# Reviewing a minibinder against a bacterial ABC transporter ATPase component

The binder covered a largely helical surface of its target, a bacterial ABC transporter ATPase component. That surface ran from a cluster of glutamates, across leucines and alanines, to a region bearing phenylalanine and histidine.

Target sequence: MGGYHDARGQQAQSLATKQSKVKSEADVAVTKAETVKRGSNKLSYNLQRELEGLPQRLEELEASLESLQAQVADASFFSQPHDHTQKVLADMAQAEQALEEAFERWEYLEALKNGA

Starting binder, 71 residues: MKLSPRRRRRILFLLEILLARIPAIENIEDVENIGEFLLEYLERNGNADELMEEFSSKFEEVLEEKKKAAA

Computed backbone of the complex, before any changes:
């Protein structure tokens, strides 16, 4: 844990450990640049951008799944070459997984924004 | 294996549509391809025990009916 700048940190082992902490502060400064947020104190700039993009991402995934399901529901689908039906299966499975992950991510970011 | 309500609905819709088509399909290989497709779809989509038993029971019933009609 890199919190030994603490005033109560009269720790016994202060050999070269402090120099390692100095290198870590550059990473902390980069992290702080990500915390700018308008209207909410819980989301960083990058997270807010991600949250704003998720509704469209969800719509695109649902539309993709609907299109793939319509293909599978077509009367001639299983008369097509196996390569085609297998590709549609793989695309549906991939889209299903992506949709679930996007919904979970969206719920998480909304909760974080609202202070949950 | 946990299955969200929306994922469950999509899977059940697909099962219903595809299983309902099997009586009209003359080529038994196409019927078997439907079964394999649905099984793989269920396995890839979280492999929900609650739906695997429902699928297996309904598919086996439909397949047995097709085999009797073909004999």
């Amino acid at each position: 844990m890199g919190g030994y700048h603490d005033a109560r940190g009269q720790q016994a082992q202060s050999l070269a450990t402090k120099q390692s902490k100095v290198k870590s502060e550059a990473d902390v400064a980069v992290t702080k640049a990500e915390t700018v947020k308008r209207g909410s104190n819980k989301l960083s700039y990058n997270l807010q951008r991600e949250l704003e993009g998720l509704p469209q991402r969800l719509e695109e995934l649902e539309a993709s799944l609907e299109s793939l399901q319509a293909q599978v529901a077509d009367a001639s689908f299983f008369s097509q070459p196996h390569d085609h039906t297998q590709k549609v299966l793989a695309d549906m499975a991939q889209a299903e997984q992506a949709l679930e992950e996007a919904f979970e991510r969206w719920e998480y970011l909304e909760a974080l924004k609202n202070g949950a | 294996m946990k299955l969200s309500p929306r994922r469950r609905r999509r899977i059940l819709f697909l099962l219903e549509i595809l299983l309902a088509r099997i009586p009209a399909i003359e080529n038994i290989e196409d019927v078997e391809n439907i079964g394999e497709f649905l099984l793989e779809y269920l396995e890839r989509n979280g492999n929900a025990d609650e739906l695997m038993e429902e699928f297996s029971s309904k598919f086996e019933e439909v397949l047995e009916e097709k085999k009797k009609a073909a004999a």

All structures and binding outcomes here came from computational prediction, and none was measured experimentally. The binder met the target mainly through two helices. Residues cited with numbers below 50 belong to the binder, and the rest to the target.

## 1. Ser4Pro and Leu14Ala

Ser4, in the opening loop, hydrogen-bonded to target Glu100, while Leu14 in helix 1 rested on Val72. Predicted binding deteriorated versus the starting design, and no reliable pose emerged. Losing the hydroxyl or the leucine's bulk could have been responsible.

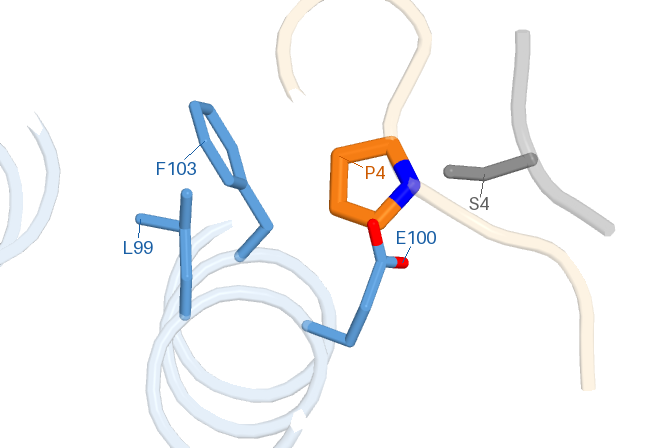
Ser4Pro, overlaid on the earlier pose near Glu100 and Phe103, with the old side chain gray, the new one orange and target residues blue. Throughout, dashed lines are the polar contacts of just the one model drawn; a bond that most other predictions lack is treated as absent in the text.

## 2. Arg21Thr and Arg44Leu

Arg21 in helix 1 hydrogen-bonded to the backbone of Ala73 and Asp74, and Arg44 in helix 2 lay against Ala93. The mutant was predicted to bind more strongly and became the running best. Thr21 touched Ala73 without those bonds, Leu44 still covered Ala93, and Leu14 reached Met92. Smaller, uncharged side chains may have suited these alanine surfaces.

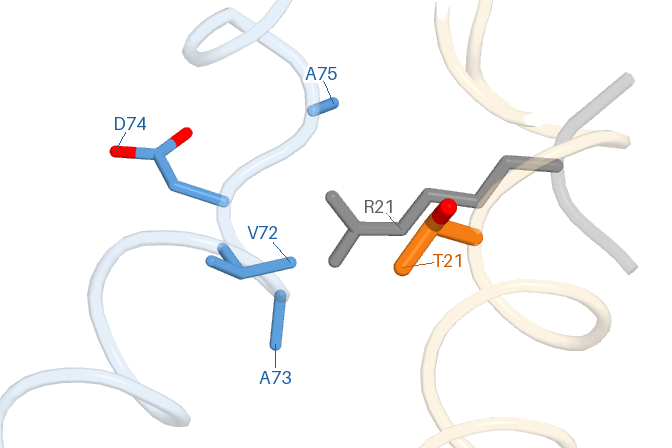
Arg21Thr beside Val72, Ala73, Asp74 and Ala75.

## 3. Arg6Lys and Leu18Ala

In helix 1, Arg6 formed salt bridges with Glu100 and Glu107 and leaned on Phe103, while Leu18 contacted Val72 and Phe78. Against the running best, these substitutions were predicted to leave a poorer binder. Lys6 turned to Glu62, and Ala18 only grazed its partners. Lysine apparently could not replace arginine's broad, flat tip, and alanine was probably too short.

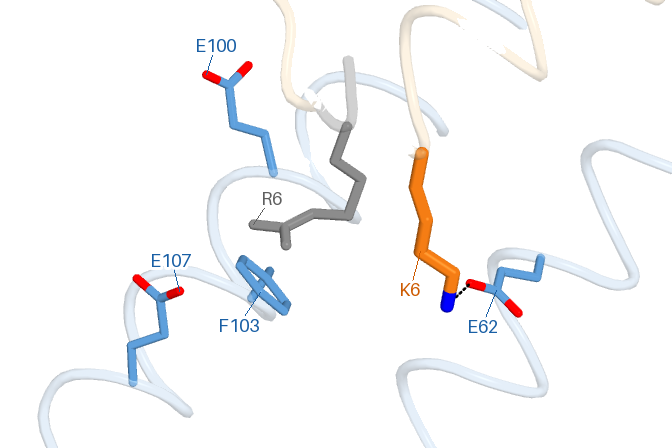
Arg6Lys with Glu62, Glu100, Phe103 and Glu107.

## 4. Arg6Ile and Arg7Phe

Arg6 paired with Glu100 and Glu107, and neighboring Arg7 bridged to Glu96 and hydrogen-bonded to Gln97. Computed binding deteriorated sharply, and the model could not place the binder with confidence. Hydrophobic replacements presumably left the acidic cluster short of partners.

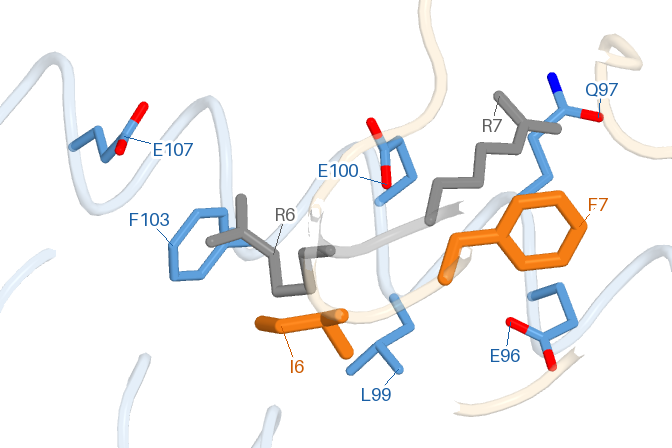
Arg6Ile and Arg7Phe near Glu96, Gln97, Glu100 and Glu107.

## 5. Ser4Arg and Arg7Lys

Ser4 bonded to Glu100, and Arg7 engaged Glu96, Gln97 and Glu100. This variant was expected to bind less strongly. Arg4 took over Glu100, Phe103 and Glu107, while Arg6 moved to Glu62 and Lys7 merely touched Glu96. The added arginine seemed to compete for an occupied site.

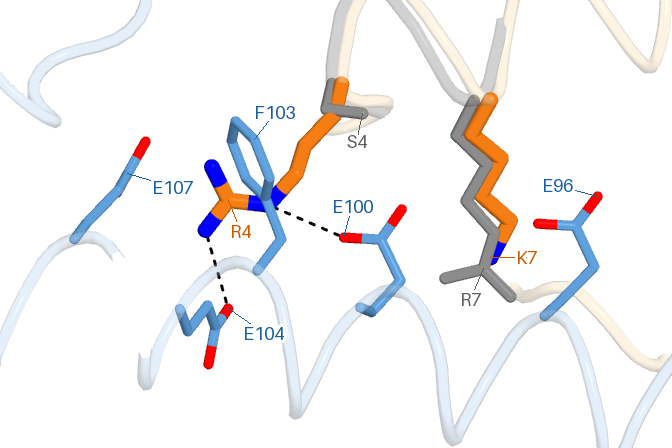
Ser4Arg and Arg7Lys near Glu96, Glu100, Phe103 and Glu107, with the old binder overlaid on the new pose.

## 6. Phe13Tyr and Phe37Leu

Phe13 in helix 1 only brushed Gln69, whereas Phe37 in helix 2 sat against Val72, Phe78, Leu89 and Met92. The pair was predicted to leave a much poorer binder, with no dependable pose. Leucine may have underfilled that patch without offering polar bonds in exchange, though Tyr13 could also have contributed.

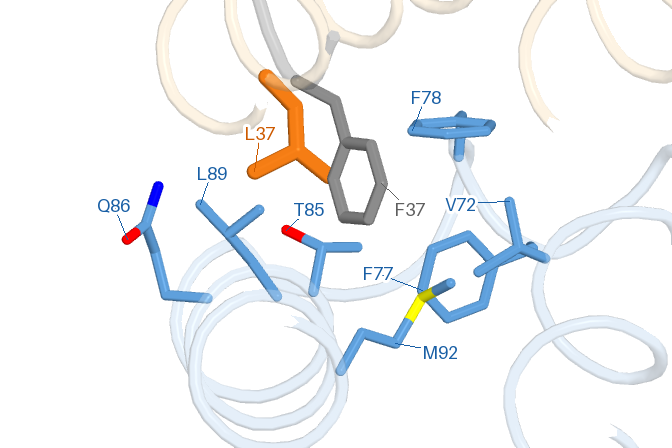
Phe37Leu, overlaid on the earlier pose, among Val72, Phe78, Leu89 and Met92.

## 7. Arg10Ile and Ile34Phe

Arg10 in helix 1 bridged to Glu96 and Glu100 and touched Leu99. Ile34 in helix 2 met Phe78. Modelled binding fell steeply, and the binder's placement became uncertain. Isoleucine could not form salt bridges, and the larger ring may have crowded Phe78.

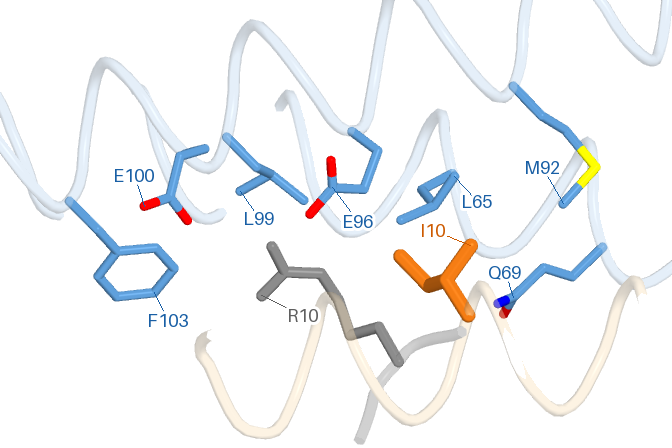
Arg10Ile near Glu96, Leu99 and Glu100.

## 8. Arg7Thr and Asp30Val

Arg7 reached Glu96, Gln97 and Glu100, and Asp30 in helix 2 lay against Phe78 and Ser79. The mutant was predicted to bind less strongly. Thr7 hydrogen-bonded to Glu100 and Val30 kept Phe78, but the Arg6–Glu107 and Arg10–Glu100 salt bridges disappeared. A short, neutral residue at 7 may have loosened the charged network.

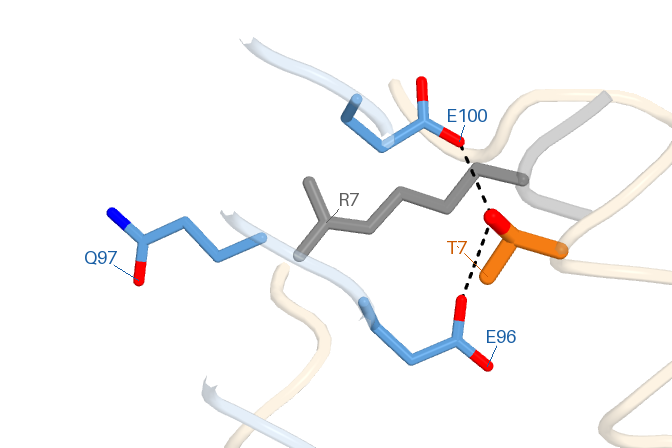
Arg7Thr beside Glu96, Gln97 and Glu100.

## 9. Arg6His and Arg10Lys

Together, Arg6 and Arg10 paired with Glu96, Glu100 and Glu107. The substitutions were predicted to make a far poorer binder, lacking a trustworthy pose. Histidine is shorter and mostly neutral, and lysine offers fewer hydrogen-bonding directions, so either could have weakened these pairings.

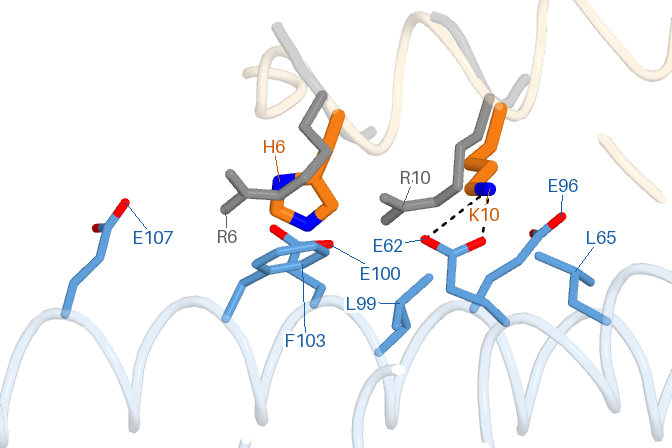
Arg6His and Arg10Lys near Glu96, Glu100, Phe103 and Glu107.

## 10. Leu14Asp and Phe37Glu

Leu14 rested on Met92, and Phe37 covered Val72, Phe78, Leu89 and Met92. Predicted binding improved greatly, making this the running best. Asp14 hydrogen-bonded to Gln69 and still touched Met92, while Glu37 bonded to His82 and Thr85. These directional bonds may have outweighed the lost hydrophobic contact, although Asp14 sat near the like-charged Glu96, and Arg7 and Arg10 lost their salt bridges to that residue. Neither substitution could be credited alone.

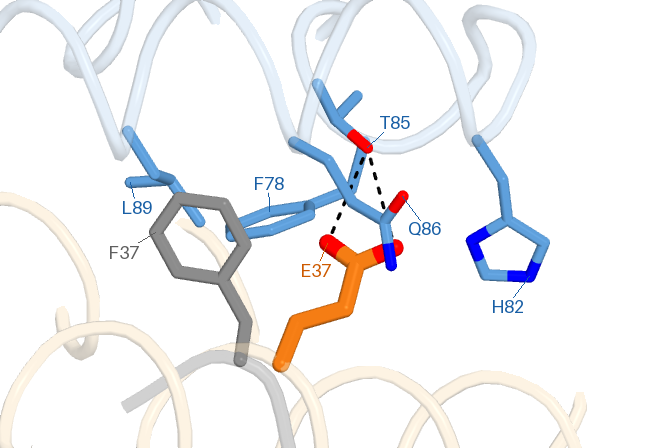
Phe37Glu near Phe78, His82, Thr85 and Leu89, with the old binder overlaid on the new pose.

## 11. Thr21Glu and Glu37Phe

Thr21 touched Ala73, and Glu37 bonded to His82 and Thr85. The variant was expected to bind much less strongly and had no convincing pose. Restoring phenylalanine removed the group that made those bonds, and Glu21 may have been repelled by Asp74.

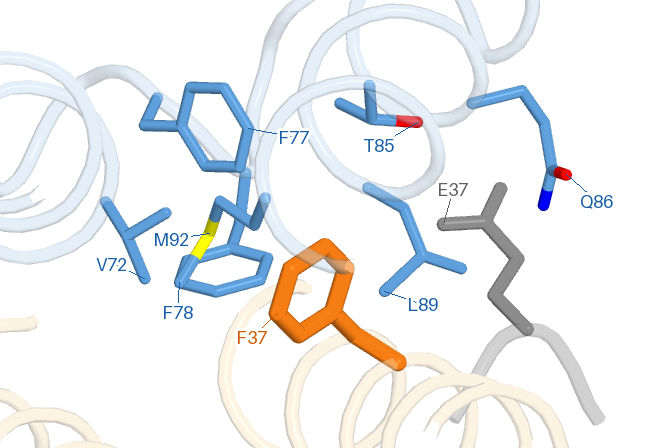
Glu37Phe among Val72, Phe78, Thr85 and Leu89.

## 12. Arg7Lys and Leu44Ile

Arg7 now lay along Gln97 and Glu100, and Leu44 covered Ala90 and Ala93. The pair was predicted to yield a better binder and was carried forward. Lys7 added a hydrogen bond to Gln97, Ile44 kept both alanines, and Asn45 traded its bond to Glu96 for one to the Ala93 backbone. Arg7Lys had also appeared in mutant 5, so its effect may have depended on the surrounding residues.

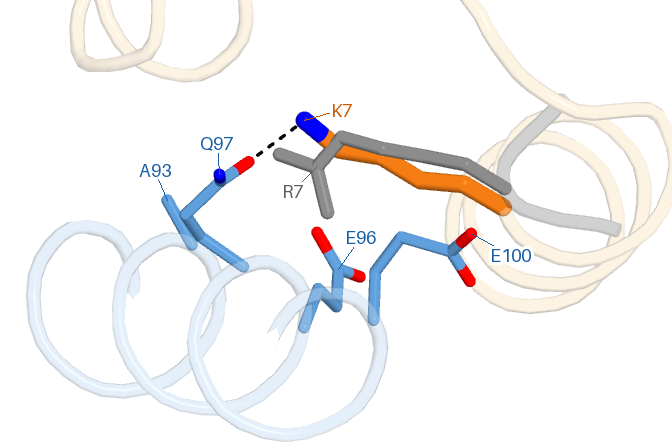
Arg7Lys beside Glu96, Gln97 and Glu100.

## 13. Lys7Ala and Ile17Thr

Lys7 contacted Gln97 and Glu100, and Ile17 in helix 1 spanned Gln69, Val72 and Ala73. Computed binding deteriorated markedly, with no settled pose. Both replacements were smaller, probably sacrificing polar reach at 7 and hydrophobic cover at 17.

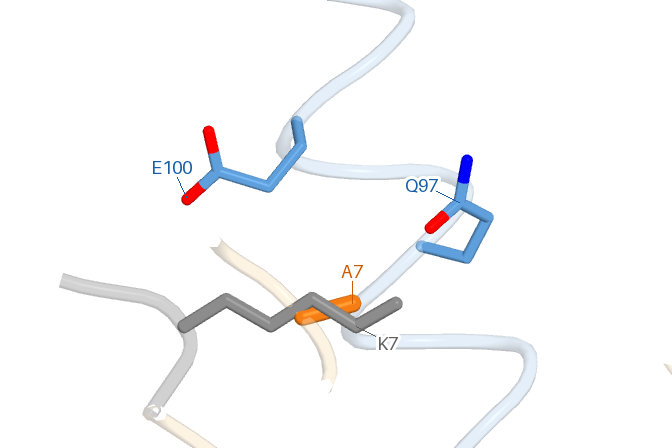
Lys7Ala beside Gln97 and Glu100.

## 14. Asp30Leu and Gly46Pro

Neither Asp30 nor Gly46, in the loop after helix 2, touched the target consistently. The mutant was predicted to bind far less strongly and could not be placed reliably. Contacts did not explain this, though proline may have distorted the loop holding Asn45.

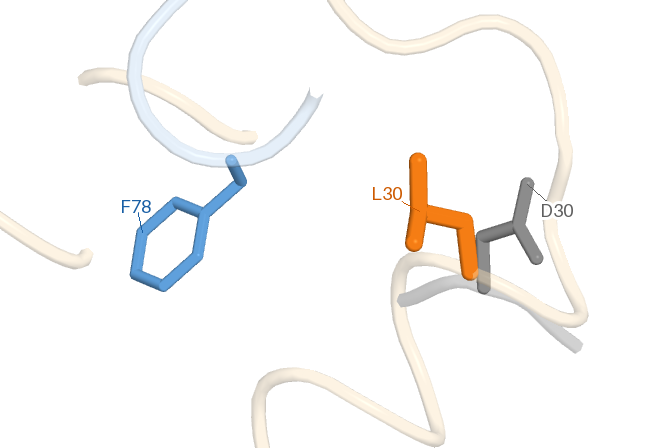
Asp30Leu, overlaid on the earlier pose, near Phe78.

## 15. Asp30Leu and Tyr41Phe

Asp30 had no stable partner, while Tyr41 in helix 2 lay across Leu89, Met92 and Ala93 and hydrogen-bonded to Glu96. These substitutions were predicted to leave a much poorer binder. Leu30 hardly reached Phe78, and Phe41 retained only Met92 and Ala93. The missing hydroxyl was a plausible cause, though Asp30Leu was not cleared.

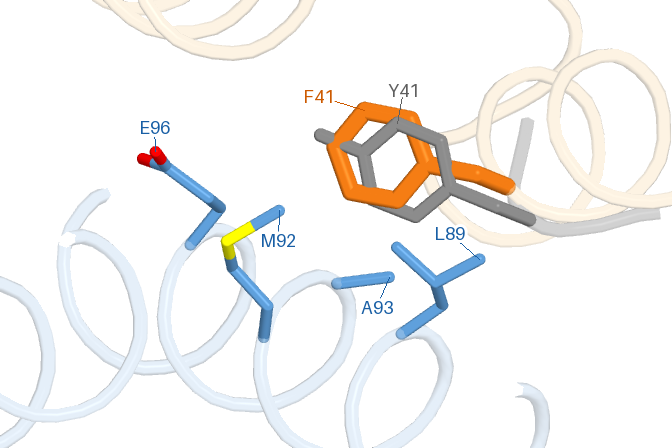
Tyr41Phe among Leu89, Met92, Ala93 and Glu96.

## 16. Phe13Tyr and Thr21Leu

Phe13 skimmed Gln69, and Thr21 sat on Ala73. Modelled binding dropped heavily, leaving the pose unresolved. Leucine may have fitted poorly there, but Phe13Tyr, shared with mutant 6, was equally suspect.

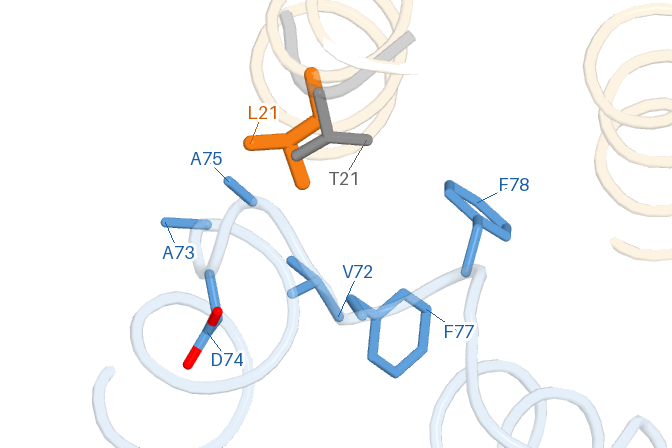
Thr21Leu, overlaid on the earlier pose, near Val72, Ala73 and Asp74.

## 17. Tyr41Phe and Asn45Ile

Tyr41 hydrogen-bonded to Glu96, while loop residue Asn45 bonded to the Ala93 backbone and touched Gln97. The variant was expected to bind much less strongly. Phe41 kept Leu89, Met92 and Ala93, and Ile45 touched Ala93, but both hydrogen bonds vanished. Nonpolar contact alone apparently could not compensate.

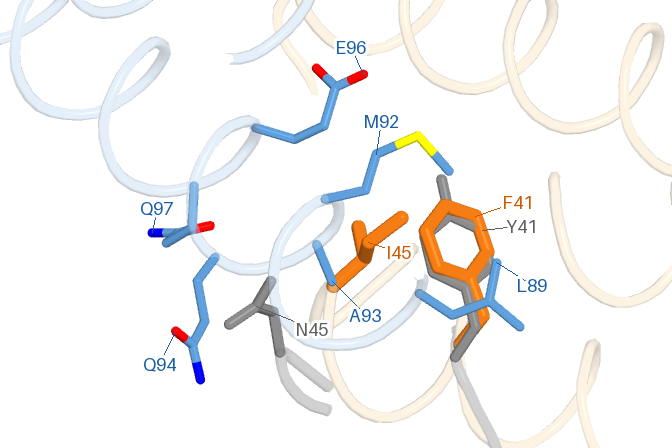
Tyr41Phe and Asn45Ile near Leu89, Ala93, Glu96 and Gln97.

## 18. Asp14Asn and Glu37Asp

Asp14 bonded to Gln69 close to Glu96, and Glu37 touched His82 and bonded to Thr85. The pair was predicted to give a far poorer binder. Yet Asn14 bonded to Gln69 and Glu96, and Asp37 to His82 and Gln86. These contacts did not account for the drop, although the charge at 14 or the reach to Thr85 may have mattered.

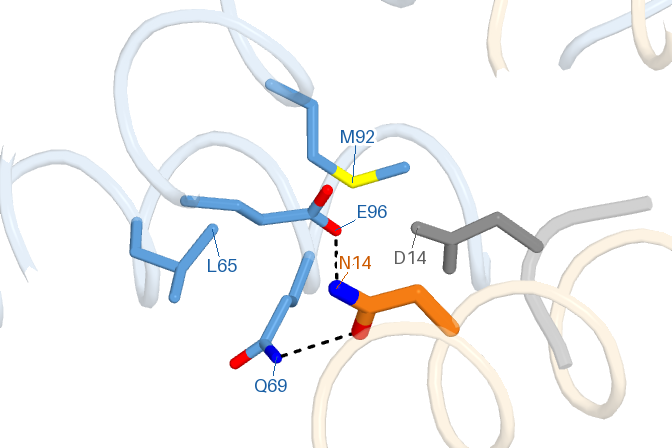
Asp14Asn among Leu65, Gln69, Met92 and Glu96.

## 19. Lys7Ser and Ile44Leu

Lys7 engaged Gln97 and Glu100, and Ile44 covered Ala90 and Ala93. Predicted binding deteriorated severely, and no credible pose remained. Leucine had served at 44 before, so serine's short, uncharged side chain was the likelier cause.

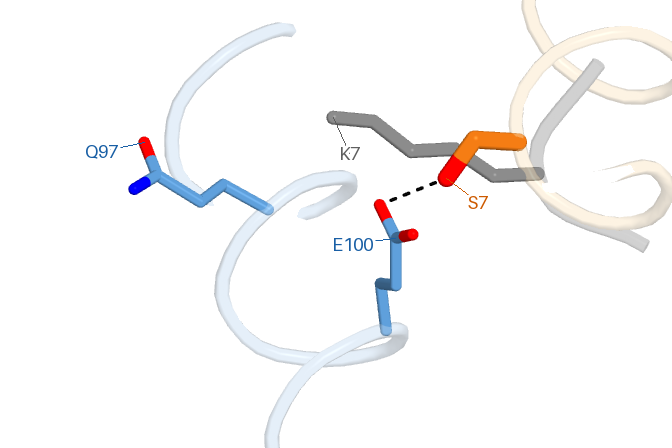
Lys7Ser beside Gln97 and Glu100.

## The resulting design

Mutant 12 was the overall best, with a confidently modelled interface and far better predicted binding than the start. It carried Arg7Lys, Leu14Asp, Arg21Thr, Phe37Glu and Arg44Ile.

Final binder: MKLSPRKRRRILFDLEILLATIPAIENIEDVENIGEELLEYLEINGNADELMEEFSSKFEEVLEEKKKAAA

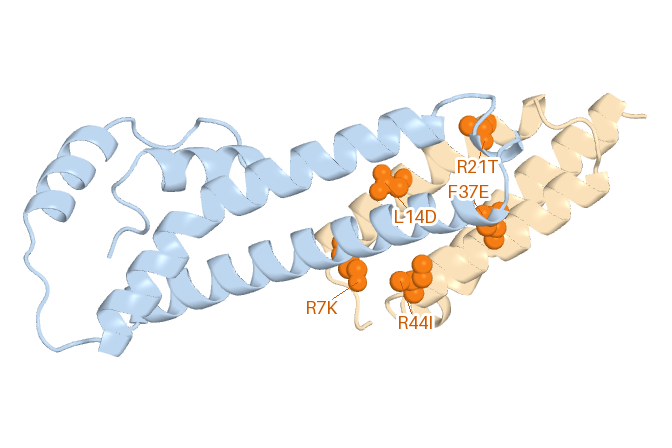
The final complex, with the target pale blue, the binder pale orange and side chains that differ from the start shown as orange spheres.

## What the target wanted

Because substitutions came in pairs, single-position preferences remained inferences. At the acidic end, the predictions favored long, positive side chains: Arg6 for Glu100, Phe103 and Glu107, Lys7 for Gln97 and Glu100, and Arg10, which finally paired with Glu62.

They favored hydrophobic cover from Ile17, Leu18 and Ile34 over Val72, Ala73, Phe78 and Leu89, with compact Thr21 and Ile44 against alanines. They also favored well-placed hydrogen bonds: Ser4 to Glu100, Asp14 to Gln69, Glu37 to Thr85 beside His82, Tyr41 to Glu96 and Asn45 to the Ala93 backbone.

The predictions argued against replacing Arg6 or Arg10, putting short or hydrophobic residues at 7, adding a competing arginine at 4, shrinking 17 or 18, and swapping hydrogen-bonding groups at 37, 41 or 45 for nonpolar ones. Even conservative changes, including Phe13Tyr and the Asp14Asn and Glu37Asp pair, accompanied large predicted losses.